Exploring a minibinder interface on a GntR family regulator

The starting design is a helical minibinder of 86 residues, modeled with its second and third helices resting against a mostly helical surface of a GntR family transcriptional regulator. All the structures and binding effects described here come from computation, and none has been checked by experiment.

Target sequence: MTTVEPLGAVRERVLSSLRQEIIAGRLLPGDRLVERELAERFGVSRVPVREAIRALVTEGFVLFETPRRTVVRRLTPTDVAELFELREALEVYATGLAAQRATRADLAELEELLDQAAEATDADDAEAITDINTRFHDRVLAMAGNSLLISVMEPVDGRLRWLTRQNEEWPQLLAEHRELYAAIASGNRERARAHALAHVQANYRSTVRHLFGSNTDSGAEAEAGTGTGITEEA

Starting binder sequence: DDDDDDDDDDNEKVIKAIDAQFARAENALEKVKKNGDEELARELEDLLMSLFMFILQAFQQGKISLRQFAKFLIRLVAIMERLDSQ

From the second helix, the binder's Met49, Phe52 and Leu56 cover a stretch of the target running from Leu148 to Pro155. Along the third, Leu66 and Arg67 sit by the target's Glu82, while Ala70, Leu73 and Ile74 meet a patch formed by its Glu85, Leu86, Ala89 and Val152. Farther along, the binder's Val77, Met80, Glu81 and Asp84 gather around the target's Tyr93. Asp84 makes a hydrogen bond to that tyrosine, and Glu81 forms a salt bridge with the target's Arg193.

Each variant makes one mutation in the running best, initially the starting design, and is compared with it.

What happens on changing methionine 49 to leucine? The variant ranks about the same, and the starting design stays in place. Both side chains lie against the target's Leu148 from the second helix, although the binder's Phe52 loses its own contact with that leucine. One medium-sized hydrophobic residue seems to serve about as well as the other.

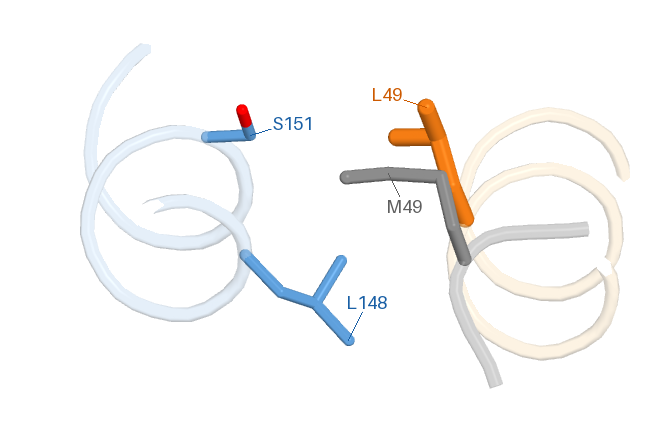
Methionine 49 to leucine beside the target's Leu148 and Ser151, with the old side chain in gray, the new one in orange and target residues in blue. Only one of the repeated predictions is pictured each time, with dashes for its possible hydrogen bonds; the text goes by what most predictions agree on, which may be fewer bonds.

How does phenylalanine 59 to tyrosine fare? Predicted affinity increases, and this variant becomes the running best. The mutation adds a hydroxyl to a ring on the second helix that only grazes the target's Arg159, before and after. A more polar ring may suit the neighborhood of a charged residue, but the contacts do not explain the gain.

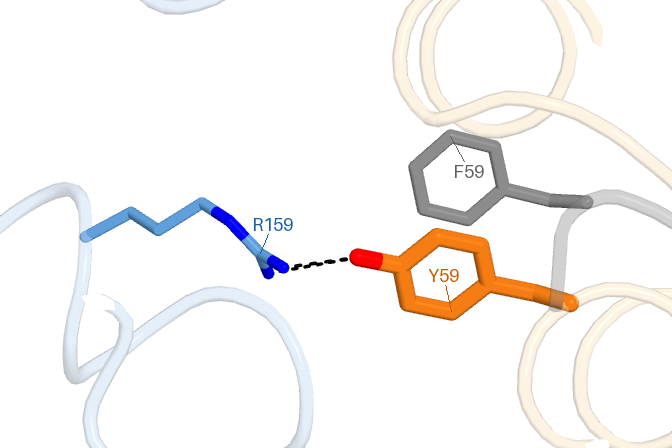
Phenylalanine 59 to tyrosine, shown with the target's Arg159.

With Tyr59 in place, what does methionine 49 to arginine do? It is predicted to stabilize the complex and is carried forward. Arginine keeps methionine's contact with the target's Leu148 and adds a hydrogen bond to its Ser147. The side chain plausibly fits because it has a hydrocarbon stem to lay against the leucine and a charged tip that is comfortable near polar groups and water.

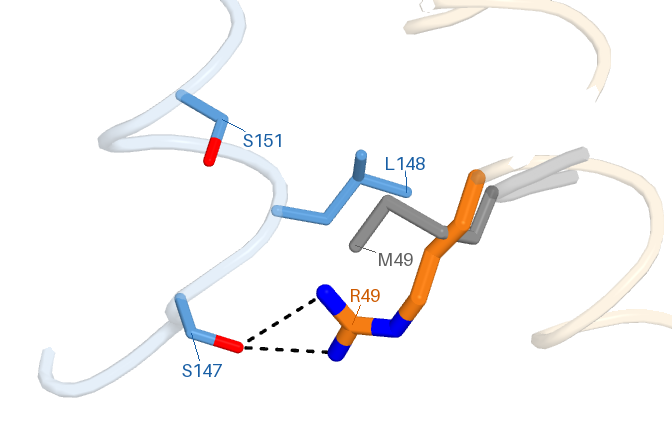
Methionine 49 to arginine, with the target's Ser147, Leu148 and Ser151.

What about phenylalanine 69 to leucine, on the third helix? This variant ranks worse and is set aside. In the running best, the phenylalanine ring presses against the target's Pro155 and Val156, whereas leucine makes only glancing contact with them. Leucine is hydrophobic too, so the likely problem is that it lacks the reach and broad face of the ring.

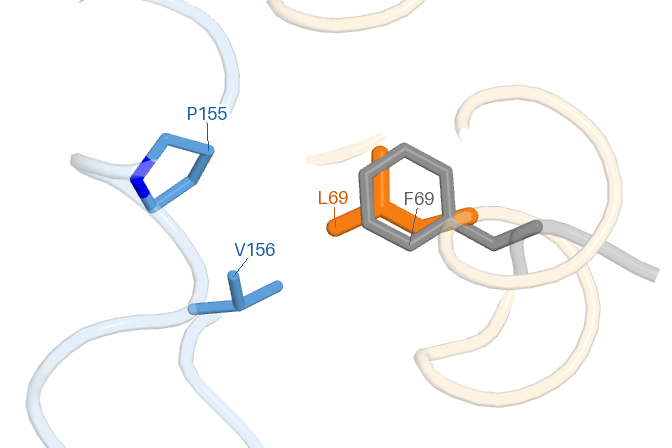
Phenylalanine 69 to leucine, next to the target's Pro155 and Val156.

What is the effect of aspartate 84 to methionine? Predicted affinity decreases sharply, so aspartate stays. Near the end of the third helix, Asp84 both rests against the target's Tyr93 and hydrogen bonds to it. Methionine loses that bond and merely brushes the target's Tyr93 and Asn146. A carboxylate is a good partner for a tyrosine hydroxyl, and the size of the drop suggests that this pairing is an important anchor.

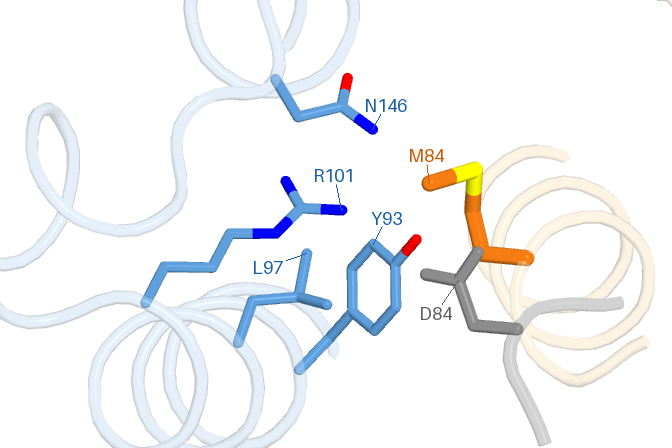
Aspartate 84 to methionine among the target's Tyr93, Leu97, Arg101 and Asn146.

How does the complex respond to phenylalanine 52 to valine? The mutation is predicted to destabilize it and is not kept. From the second helix, phenylalanine spans the target's Leu148, Ser151, Val152 and Pro155, but valine reaches only Val152. The shorter side chain probably leaves much of this largely hydrophobic surface uncovered.

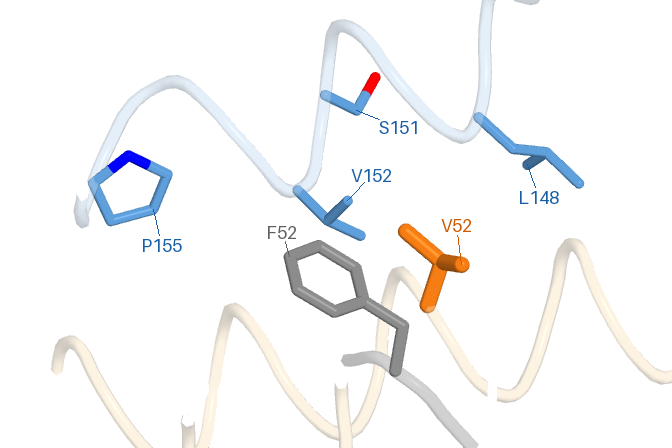
Phenylalanine 52 to valine, with the target's Leu148, Ser151, Val152 and Pro155.

Where does the binder's leucine 73 to methionine land? It ranks below the running best, which keeps its leucine. Either residue extends from the third helix to the target's Leu86 and Val152, so the contacts alone do not account for the difference. Leucine's compact, branched shape may fit the space better, and a flexible methionine generally gives up more freedom when it is buried.

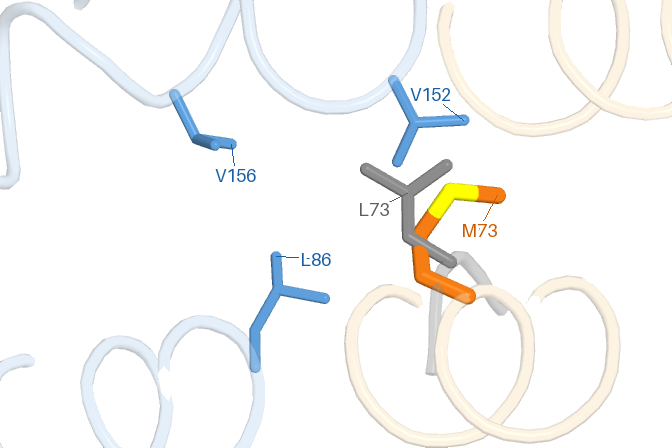
The binder's leucine 73 to methionine, with the target's Leu86, Val152 and Val156.

What comes of arginine 49 to lysine? Predicted affinity is essentially unchanged, and Arg49 remains. Lysine still lies along the target's Leu148 but makes no hydrogen bond to its Ser147. That puts arginine's earlier gain in a different light, since the bond can go at little apparent cost. What the two residues share, a long stem ending in a positive charge, may matter more.

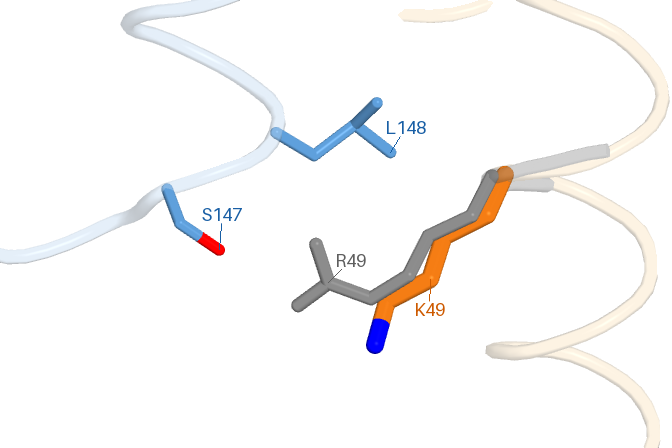
Arginine 49 to lysine, beside the target's Ser147 and Leu148.

Next door, what does leucine 48 to isoleucine do? The variant ranks far worse and is dropped. Leucine only skims the target's Leu148, and isoleucine actually makes firmer contact with it. Elsewhere, however, the binder's Phe69 loses contact with the target's Pro155, and its Ala70 with the target's Leu86. Isoleucine branches right beside the backbone, which may disturb the second helix and alter how the third is seated. A closer local contact need not mean a better interface.

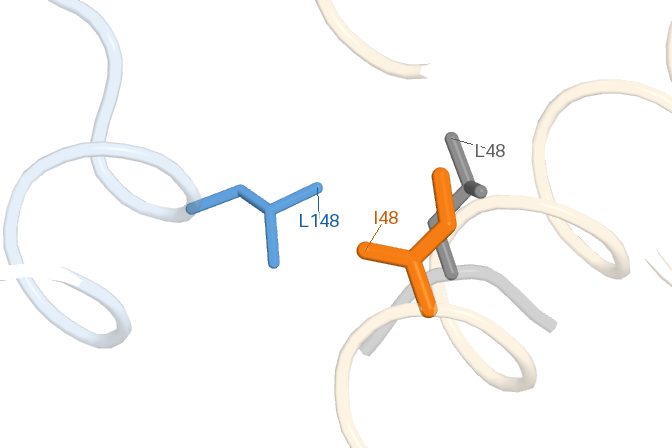
Leucine 48 to isoleucine, shown with the target's Leu148.

How does alanine 17 to glycine compare? It leaves the ranking about where it was and is not adopted. This position is in the first helix, and neither residue makes lasting contact with the target. Glycine tends to weaken helices, but any such cost does not show in this comparison.

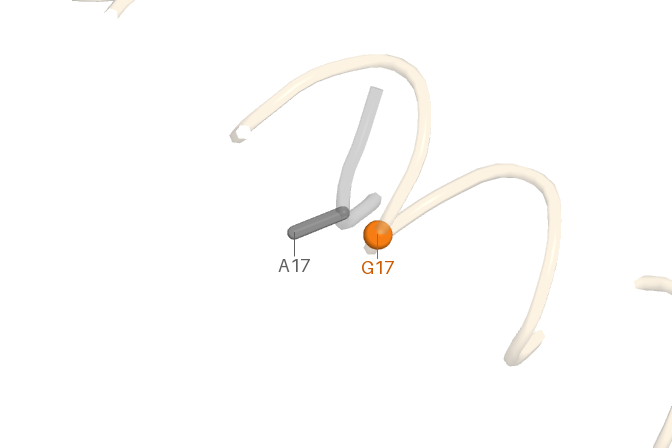
Alanine 17 to glycine, with no target residue close enough to be drawn.

And leucine 48 to asparagine? The complex is predicted to be about as stable as before, so the running best is unchanged. Like leucine, asparagine has only a fleeting contact with the target's Leu148. The position evidently does not need a hydrophobic residue. Leucine and asparagine both branch one carbon farther from the backbone than isoleucine does, which supports the idea that isoleucine's trouble is its shape.

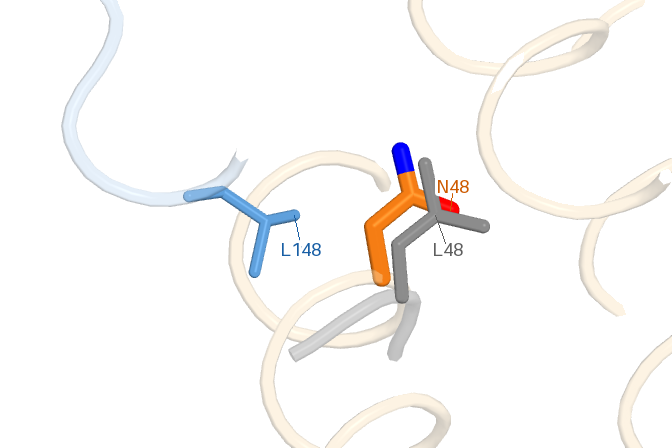
Leucine 48 to asparagine, shown with the target's Leu148.

What follows from leucine 76 to valine? Predicted affinity decreases, and the leucine is retained. This third-helix residue has little direct contact either way: leucine grazes the target's Val152, and valine its Leu148. But the binder's Phe52 loses the target's Pro155, and its Met80 loses the target's Leu149. Leu76 may act as a support that holds these interface residues in position, a job the shorter valine would do less well.

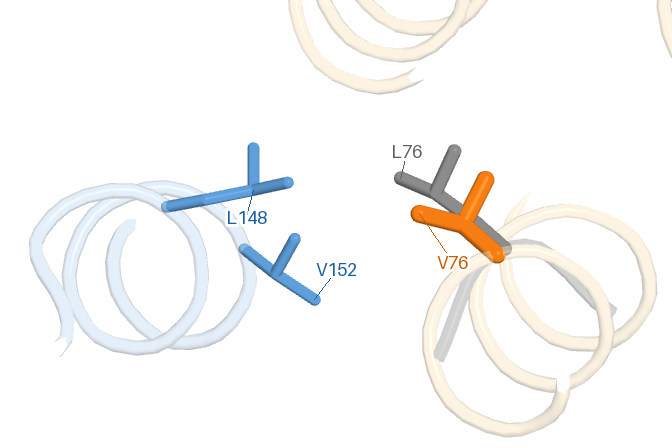
Leucine 76 to valine, near the target's Leu148 and Val152.

What happens with isoleucine 74 to histidine? The mutation is predicted to destabilize the complex substantially and is discarded. Isoleucine nestles against the target's Glu85, Leu86 and Ala89. Histidine hydrogen bonds to the backbone of Glu85 and touches Glu88 and Ala89, but gives up Leu86.

The effects spread along the third helix. The binder's Leu66 gains contact with the target's Glu82 and Leu83, while Arg67 loses its salt bridge to Glu82, Phe69 loses the target's Pro155, and Val77 loses the target's Ala89. The ring seems to shift the helix at a cost that its hydrogen bond cannot repay.

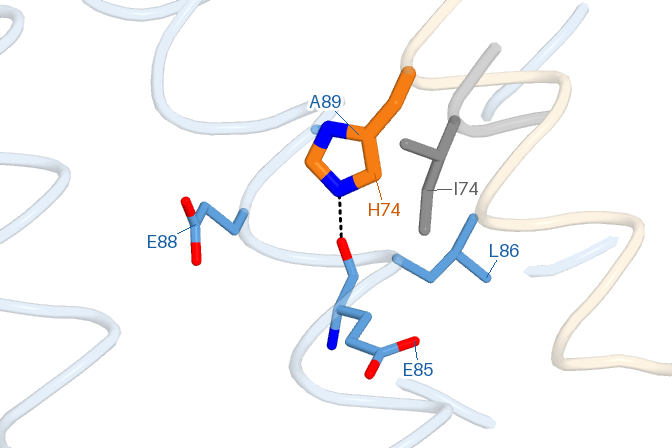
Isoleucine 74 to histidine, with the target's Glu85, Leu86, Glu88 and Ala89.

How about isoleucine 74 to tyrosine? This also ranks far worse, leaving Ile74 in place. Tyrosine bonds to the backbone of the target's Glu85 and lies against Glu85 and Ala89, again without Leu86. The binder's Leu66 gains contact with the target's Glu82, and its Glu81 gains a salt bridge to the target's Arg189. However, Phe69, Val77 and Asp84 lose their packing against the target's Pro155, Ala89 and Tyr93, respectively. Taken together, the two rings suggest that this spot suits a compact aliphatic side chain that lets the helix sit close.

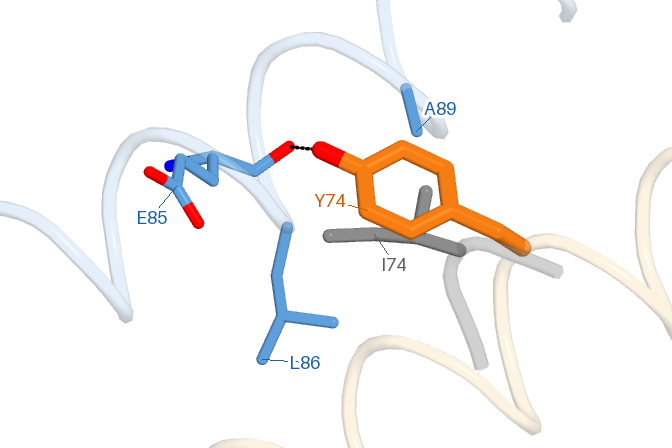
Isoleucine 74 to tyrosine, with the target's Glu85, Leu86 and Ala89.

What does leucine 66 to glutamine bring? Predicted affinity increases, making this variant the running best. Near the start of the third helix, leucine has only slight contact with the target's Arg73, Leu83 and Arg159. Glutamine settles against both arginines and hydrogen bonds to each, and the binder's Glu81 also picks up a salt bridge with the target's Arg189. An amide can accept hydrogen bonds from arginine, which probably makes it a better match than leucine for this charged patch.

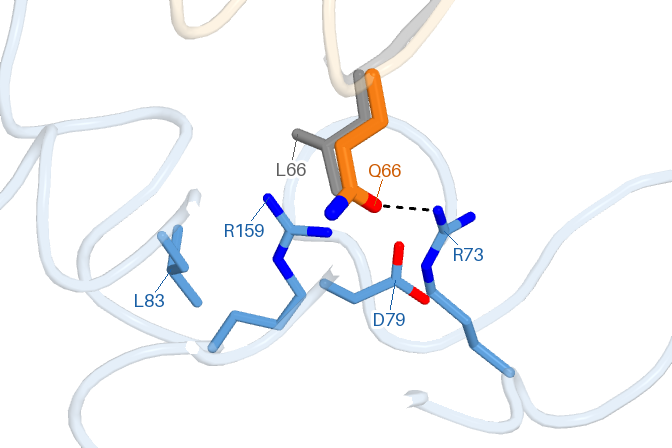
Leucine 66 to glutamine among the target's Arg73, Asp79, Leu83 and Arg159.

The best design overall combines phenylalanine 59 to tyrosine, methionine 49 to arginine and leucine 66 to glutamine. It ranks far better than the starting design, and its interface is predicted with confidence.

Final binder sequence: DDDDDDDDDDNEKVIKAIDAQFARAENALEKVKKNGDEELARELEDLLRSLFMFILQAYQQGKISQRQFAKFLIRLVAIMERLDSQ

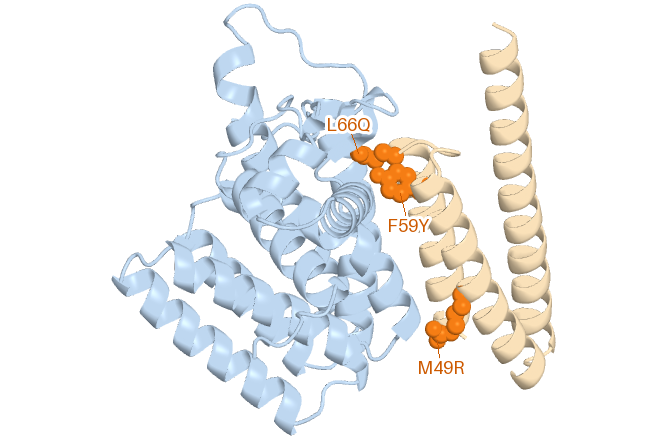
The whole final complex, with the target in pale blue, the binder in pale orange and the side chains that differ from the start as orange spheres.

For this target, the predictions favor a binder with a closely fitted hydrophobic center. That means aromatic rings at binder positions 52 and 69 over the target's Pro155 region, leucine at 73 against its Leu86 and Val152, isoleucine at 74 against its Leu86 and Ala89, and leucine at 76 in apparent support. The binder's Leu56, Val77 and Met80 extend this surface, though they were never varied.

Around that center, the predictions favor polar residues matched to their neighbors: aspartate at binder position 84 for the target's Tyr93, glutamine at 66 for its Arg73 and Arg159, arginine or lysine at 49 along its Leu148, and tyrosine at 59. The final model also has salt bridges from the binder's Arg67 to the target's Glu82 and from its Glu81 to the target's Arg189 and Arg193, plus a hydrogen bond from its Gln60 to the target's Thr58, none tested on its own. The changes the predictions warn against are smaller side chains at 52, 69 or 76, methionine at 73 and, most strongly, rings at 74, isoleucine at 48 and a hydrophobic replacement for Asp84.